# A nanobody against an archaeal cupin domain

## The starting design

The starting design is a nanobody (VHH) of 118 residues, modelled against a cupin type-2 domain-containing protein from a Thermoproteota archaeon.

Target sequence: MSDTFLFYPANCTVEPVVGRIEDVEEEVVSNAVKVYRRWLISRVHGSENFAIRLFRIEKGGMSPPDSHKWEHGVVILSGSGVVTLNGREYEVKPGTFLFIPPGTEHSFRQTGEDDLVFICIIPGYAVPPGK

Starting design: QVQLVESGGGLVRPGGSLRLSCAASGSSISDYGLGWYRQAPGKQRELVARITIRGTTWYADSVKGRFTISRDNAKNAVYLQMNSLKPEDTAVYYCNAKDYNDDDLTYWGQGTQVTVSS

Computed backbone of the complex, before any changes:
């Protein structure tokens, strides 16, 4: 038998990750206004079932209305804003959490003096190649 | 795999109107959020207008009331009607499509020049 195929336990090729947000490269979200994103945990870390992203929206910035076939879990870490979900507006502040179901039109707008910063969690299958 | 081709740009006097068109091929645009962006010389590309797959529109403050984005899924096209044009609207205008199924999968056209000048 010429095959040398080996089965590995799910965690044997994946190492734990502990990091700091400030050490993760920030990228521009080009289809939005003054929005930046960091990929904290994703496929490149070996996470198959979810990814964790951090978004920062500068003063006067916003992510325009969009929808996806996947859900988002969101936790607001700092700043303030307005989140619109299927046309309904919700003021958000640190500690606010949201569940955005698949297909829900959503947008985020920064308000107040501080950047709006939030964690956004998406399913693993929604992660693009290379992330 | 959608390909986008813009048209309808040109030279126009202040106060005039232009209609930009963006023809899509390769895939139906029904699965894409669509938008128009512009870039003036020496400036960053900026979002002008977007329209979702359900038809919800958004406009930058600088163009509200003057520009209208629309989509025609049957013709596989997106449009930007630009009225009351100002010299500051001078830019290359780009059509953009964002895949409903993949947050980072976006497509851009090659752009069409709009020049507003006396």
């Amino acid at each position: 038998m010429s095959d040398t195929f080996l089965f590995y336990p799910a965690n044997c090729t994946v190492e734990p990750v502990v990091g700091r947000i400030e050490d993760v490269e920030e990228e521009v979200v080009s289809n939005a206004v003054k929005v930046y994103r960091r990929w904290l945990i994703s496929r490149v870390h070996g996470s198959e079932n979810f990814a964790i992203r951090l978004f920062r929206i500068e003063k006067g910035g916003m992510s325009p209305p969009d929808s996806h076939k996947w859900e988002h879990g969101v936790v607001i870490l700092s700043g303030s804003g307005v989140v619109t979900l299927n046309g309904r507006e919700y003021e958000v502040k640190p500690g606010t959490f949201l569940f955005i179901p698949p297909g829900t039109e959503h947008s985020f707008r920064q308000t107040g003096e501080d950047d709006l910063v939030f964690i956004c969690i998406i399913p693993g299958y929604a992660v693009p190649p290379g992330k | 795999q959608v390909q986008l081709v813009e048209s309808g740009g040109g030279l126009v006097r202040p106060g005039g109107s232009l209609r930009l068109s963006c023809a899509a091929s390769g895939s139906s645009i029904s699965d894409y959020g669509l938008g128009w962006y512009r870039q003036a010389p020496g400036k960053q590309r900026e979002l002008v207008a977007r329209i979702t797959i359900r038809g919800t529109t958004w406009y930058a403050d600088s163009v509200k009331g003057r520009f209208t984005i629309s989509r025609d899924n049957a013709k596989n096209a997106v449009y930007l009607q630009m009225n009351s044009l100002k010299p500051e609207d001078t830019a290359v205008y780009y059509c953009n499509a964002k895949d409903y199924n993949d947050d980072d999968l976006t497509y851009w056209g090659q752009g069409t020049q709009v020049t507003v000048s006396s």

Numbering runs sequentially along each chain and follows no antibody scheme. Every structure and every effect on binding described here comes from computation, not experiment.

The binder's CDR2 lies along target loops: R50, T52, T56 and W58 cover the area around the target's P64 and P65, while T52, R54 and T56 meet its E105. In CDR3, K98 pairs with the target's D66, Y100 rests on its S67, H68 and K69, and D103 and D104 face its strand arginines, R37 and R53. Framework Y37 touches the target's N31.

Each variant is made from and compared with the parent sequence, the best design up to that point. Substitutions are always in the binder.

## CDR3 and CDR2 along the target's loops

K98Y+Y100R is predicted to weaken binding greatly. The parent's salt bridge to target D66 and its ring against target S67 to K69 are replaced together. The model cannot place this variant with confidence, so the new contacts are unknown.

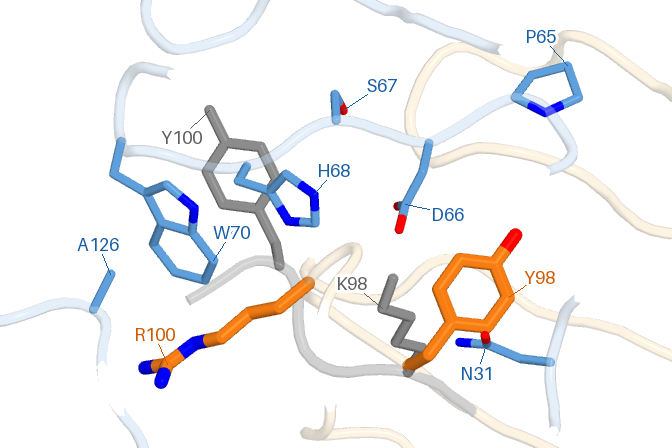
K98Y+Y100R laid onto the parent's pose near target N31, D66 and H68, with old side chains gray, new ones orange and target residues blue, as in all close-ups. Here and below, any dashes link polar atoms that lie close in one sampled model; the text goes by what most predictions agree on, which may be fewer bonds.

For K98T alone, predicted affinity improves. Lysine packs on target N31 and D66 and pairs with the latter; threonine simply hydrogen-bonds to N31. A short polar side chain apparently suits this spot better than a long charged one, even at the cost of a salt bridge. K98T enters the parent sequence.

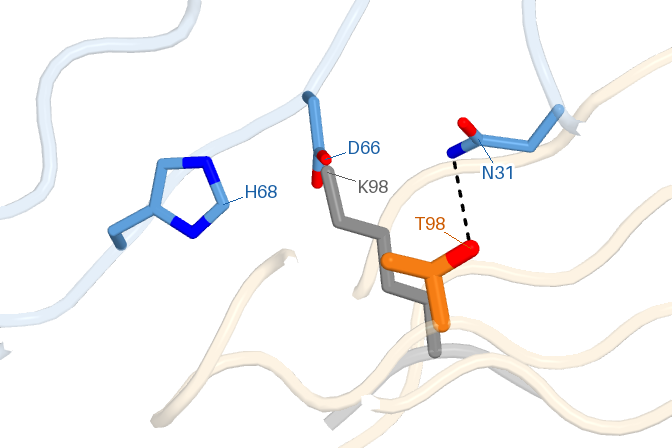
K98T with target N31, D66 and H68.

Introduce T98Y+D104W and the model gives a steep decline in binding. Bulky rings replace the threonine bonded to target N31 and the aspartate paired with target R37. No reliable pose emerges, so crowding and lost polar contacts are only possible explanations.

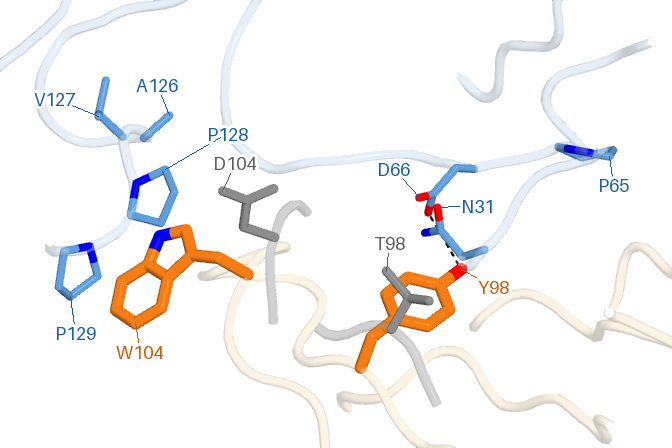
T98Y+D104W with target N31, D66 and A126 to P129.

R54Y+Y100F is computed to bind more weakly than the parent sequence. Tyrosine 54 still touches target E105 but lacks arginine's salt bridge to it and hydrogen bonds to target N86 and G103. Phenylalanine 100 keeps the packing but loses hydrogen bonds to the backbone of target H68 and K69. Either change could be responsible.

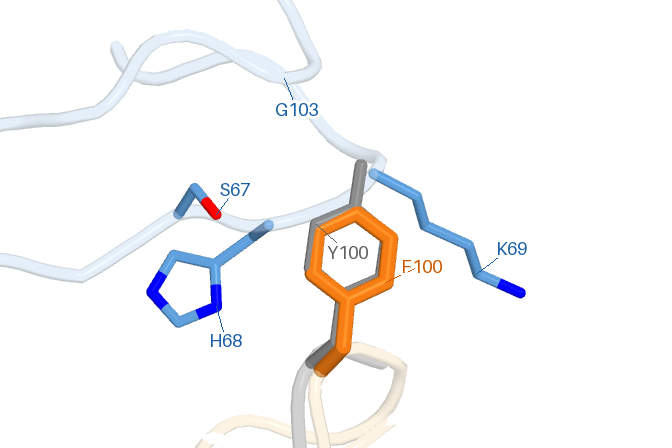
Y100F with target S67, H68 and K69.

The R50K+R54H pair sharply reduces predicted affinity. Lysine 50 trades packing on target P64 for a hydrogen bond to the P65 backbone and a salt bridge with D66. Histidine 54 reaches target S67 but gives up arginine's polar bonds, and framework Y37 and L47 leave target N31 and V33. The new bonds do not appear to compensate.

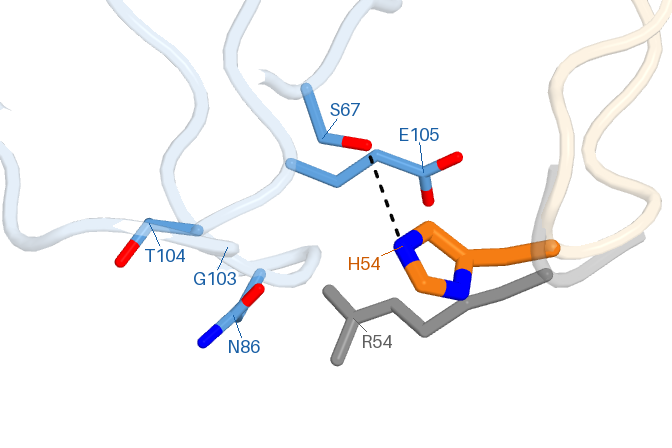
R54H with target S67, N86, G103 and E105.

## The CDR3 tip and its flanks

D102I+T106E is predicted to strengthen binding. Both original residues only graze the target. Isoleucine now packs on target P128, a nonpolar ring that is a more natural partner for it than for a carboxylate, and glutamate hydrogen-bonds to target S30. Binder W58 also gains packing, though the framework contacts with target N31 and V33 lapse. Both substitutions are kept, their separate contributions unknown.

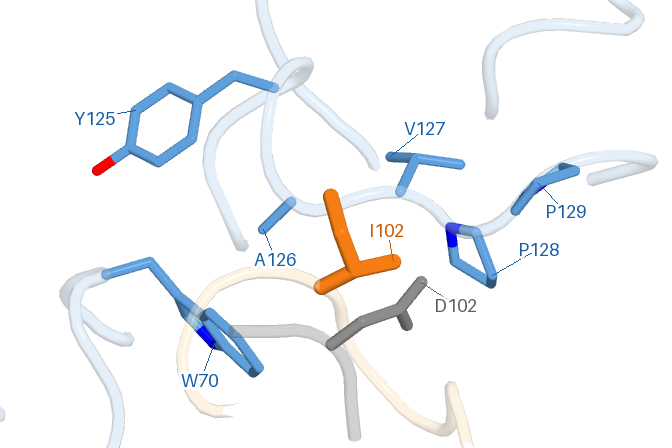
D102I with target W70 and Y125 to P129.

With W58V+D104Y, computed affinity worsens. Valine retains target M62 and P65 but does not reach V33 and P64 as tryptophan does. Tyrosine packs on target R37, P128 and K131, yet both D104 and D103 of the parent lose their salt bridges to R37. The framework contacts return, without offsetting the losses.

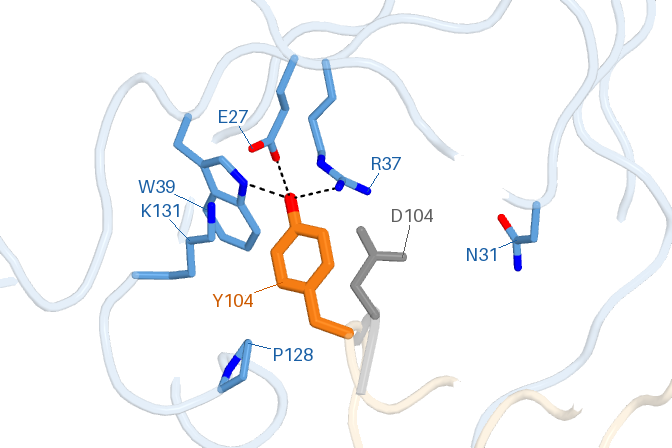
D104Y with target E27, R37, P128 and K131.

Make N101T+D103N and predicted binding declines. Threonine adds packing on target K69, where asparagine hardly touches. Position 103 keeps its contacts with target W70 and A126, but its salt bridges to R37 and R53 give way to a hydrogen bond with R53. Asparagine may occupy the space beside the arginines without balancing their charge.

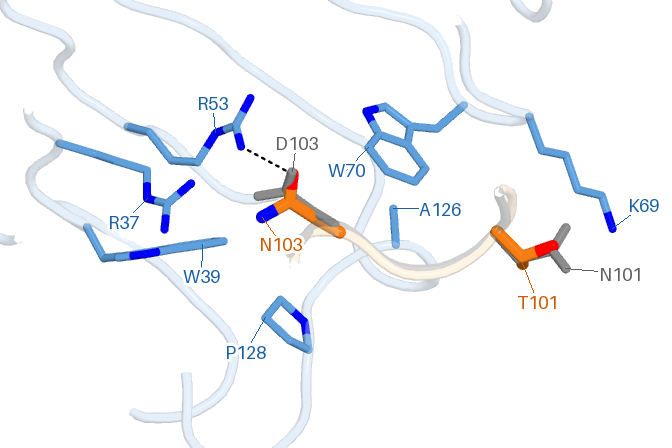
N101T+D103N with target R37, R53, K69 and W70.

Against the parent sequence, I102M is weaker in the model. Both side chains pack on target P128, and binder Y37 even regains target N31, so the contacts do not explain the result. The stiffer, branched isoleucine may hold the loop better.

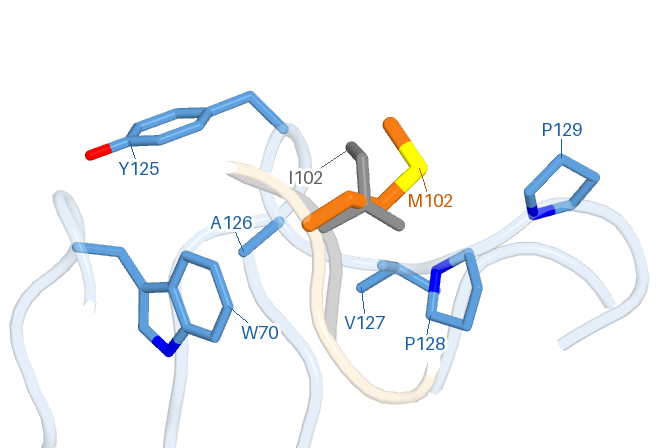
I102M with target W70, A126 and P128.

The N101D+D103A pair enhances predicted affinity. Aspartate 101 makes a backbone hydrogen bond to target W70. Alanine gives up the salt bridges at 103 but keeps the packing on W70 and the backbone bond to target A126, and the framework contacts return.

Binder D104 now pairs with both target R37 and R53 and hydrogen-bonds to W39. A small residue at 103 may let this one acid serve both arginines, which asparagine may be too large to allow. Both substitutions are carried forward.

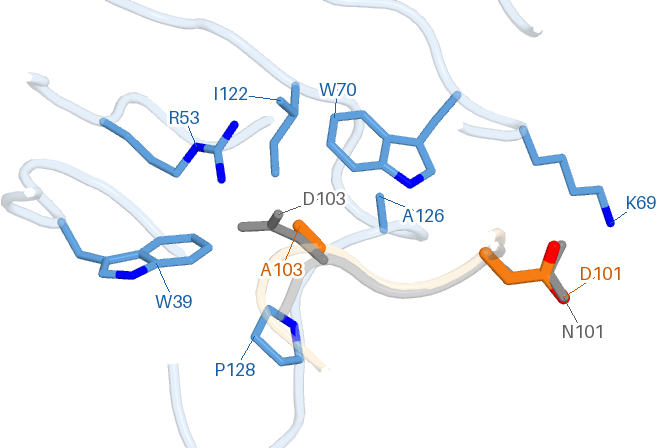
N101D+D103A with target W39, R53, K69, W70 and A126.

I102P+A103D is expected to weaken binding severely. Proline shifts from isoleucine's site on target A126 and P128 to Y125. The restored aspartate only skims the surface, lacking the backbone bond to A126, and binder D104 loses target R37 and W39. Proline's restricted backbone may be reshaping the whole tip.

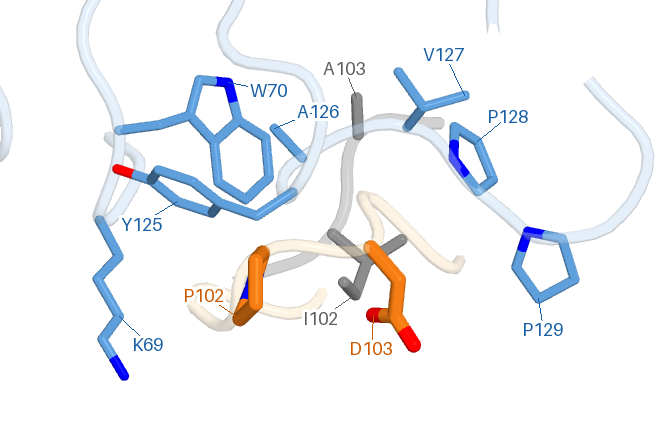
I102P+A103D with target W70, Y125, A126 and P128.

For I102L+D104Y, modelled affinity is much worse. Leucine leaves target A126 and P128 and merely brushes Y125. Tyrosine finds no lasting contact, whereas aspartate engages target R37, R53 and W39. The tip thus loses both its nonpolar and its charged hold.

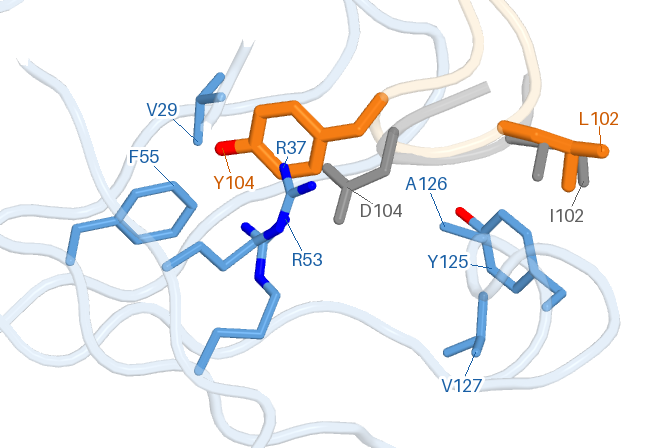
I102L+D104Y with target R37, R53, Y125 and A126.

Introduce A103K+D104I and the prediction is a large drop in binding, with no dependable pose. The parent sets alanine against target W70 and an acid against the arginines. Removing that acid while adding a positive charge next door plausibly works against this basic patch.

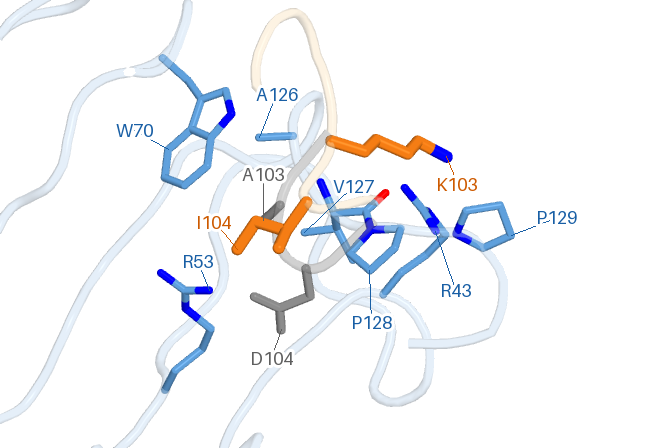
A103K+D104I laid onto the parent's pose near target R53, W70 and P128.

## Around the rim of the interface

T56V+Y100R is computed to be far weaker than the parent sequence. Valine touches target E105 but has no hydroxyl to hydrogen-bond with it. Arginine stays on target K69, backbone bond included, but loses tyrosine's packing on S67 and H68. A new salt bridge from binder D101 to K69 does not make up the difference.

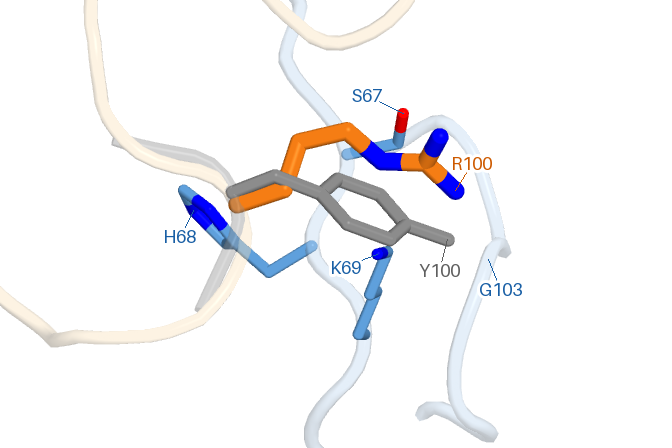
Y100R with target S67, H68 and K69.

The W58D+E106Y pair greatly reduces predicted affinity, and the binder's placement becomes uncertain. In the parent, tryptophan covers target M62 and P65, a nonpolar surface that should suit aspartate poorly, and glutamate hydrogen-bonds to target S30 and N31. Either loss could matter.

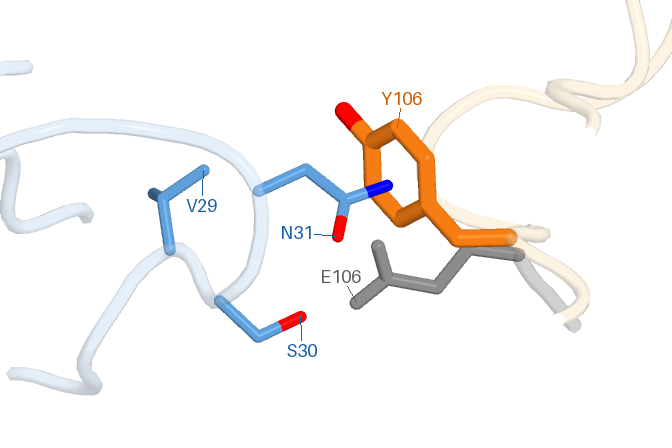
E106Y with target V29, S30 and N31.

T98N+D104W weakens modelled binding by a wide margin. Asparagine leaves target N31 and only grazes D66. Tryptophan lies on target P128 and P129, away from the arginines and W39, while binder I102 loses target A126. Added packing again seems a poor exchange for the acid's bonds.

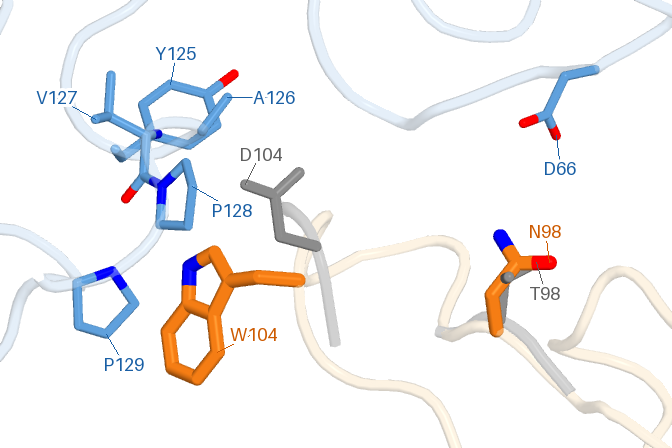
T98N+D104W with target D66, P128 and P129, the parent laid onto the variant's pose.

With R54K, predicted affinity is about unchanged, and the parent sequence stands. Lysine stays against target E105 without arginine's hydrogen bonds to target N86 and G103. Those bonds therefore look dispensable. A positive charge near E105 may count for more, which would fit the weaker tyrosine and histidine variants.

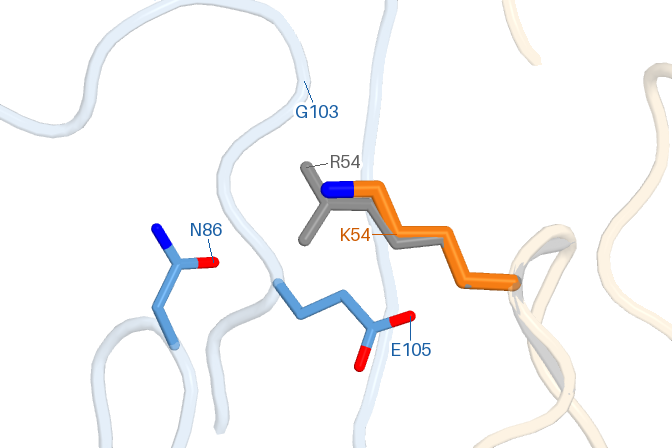
R54K with target N86, G103 and E105.

Bring in D99P+Y100W and predicted binding improves. Aspartate 99 hardly touches target H68, and proline makes no stable contact, so any benefit from it probably comes through loop shape. Tryptophan drops target S67 but keeps the packing on H68 and K69 and the backbone bond to K69. Binder L105 gains target P128, while I102 loses A126. The pair is kept, with no way to divide the credit.

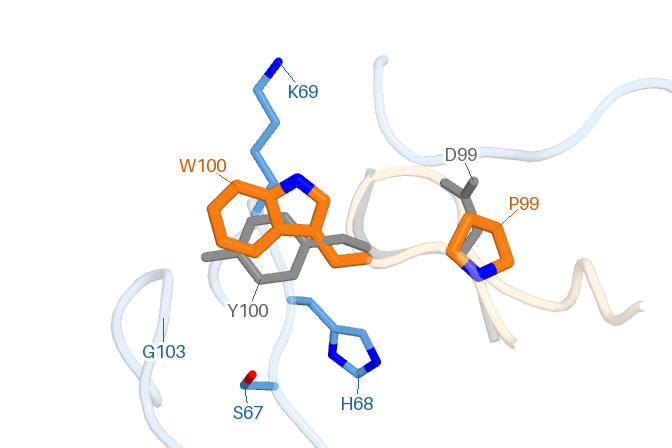
D99P+Y100W with target S67, H68 and K69.

## What the target wants from a binder

The best design carries K98T+D99P+Y100W+N101D+D102I+D103A+T106E, all in CDR3. Its interface is modelled with confidence, and it is predicted to bind far better than the starting design.

Final design: QVQLVESGGGLVRPGGSLRLSCAASGSSISDYGLGWYRQAPGKQRELVARITIRGTTWYADSVKGRFTISRDNAKNAVYLQMNSLKPEDTAVYYCNATPWDIADLEYWGQGTQVTVSS

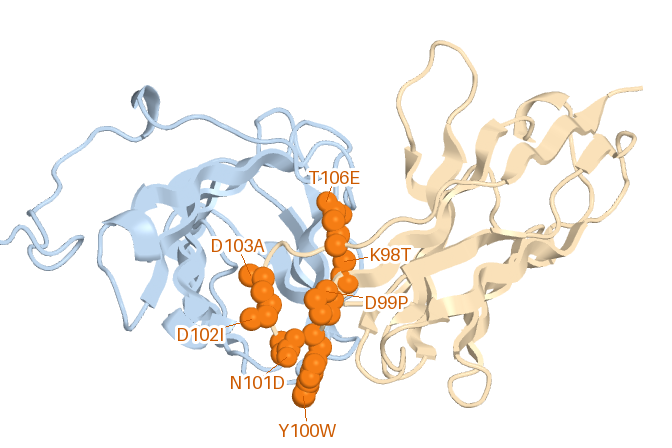
The final complex, with the target pale blue, the binder pale orange and side chains that differ from the start as orange spheres.

In CDR3, the predictions favor aspartate at 104, facing target R37, R53 and W39, beside a small residue at 103 that rests on target W70 and bonds to the A126 backbone. They favor isoleucine at 102 on target P128, a large aromatic at 100 on target H68 and K69, and threonine at 98. Proline 99, aspartate 101 by target K69 and glutamate 106 by target S30 each arrive with a partner, so their individual value is less certain.

In CDR2, the favored set is tryptophan at 58 over target M62 and P65, arginine at 50 on target P64, and threonines at 52 and 56 with arginine or lysine at 54 around target E105. Framework Y37 and L47 cover target N31 and V33.

The predictions argue against aromatic or aliphatic residues at 104, tyrosine at 98, arginine at 100, a small or acidic residue at 58, and replacing isoleucine at 102. Of these warnings, only methionine at 102 rests on a single substitution; the rest come from pairs.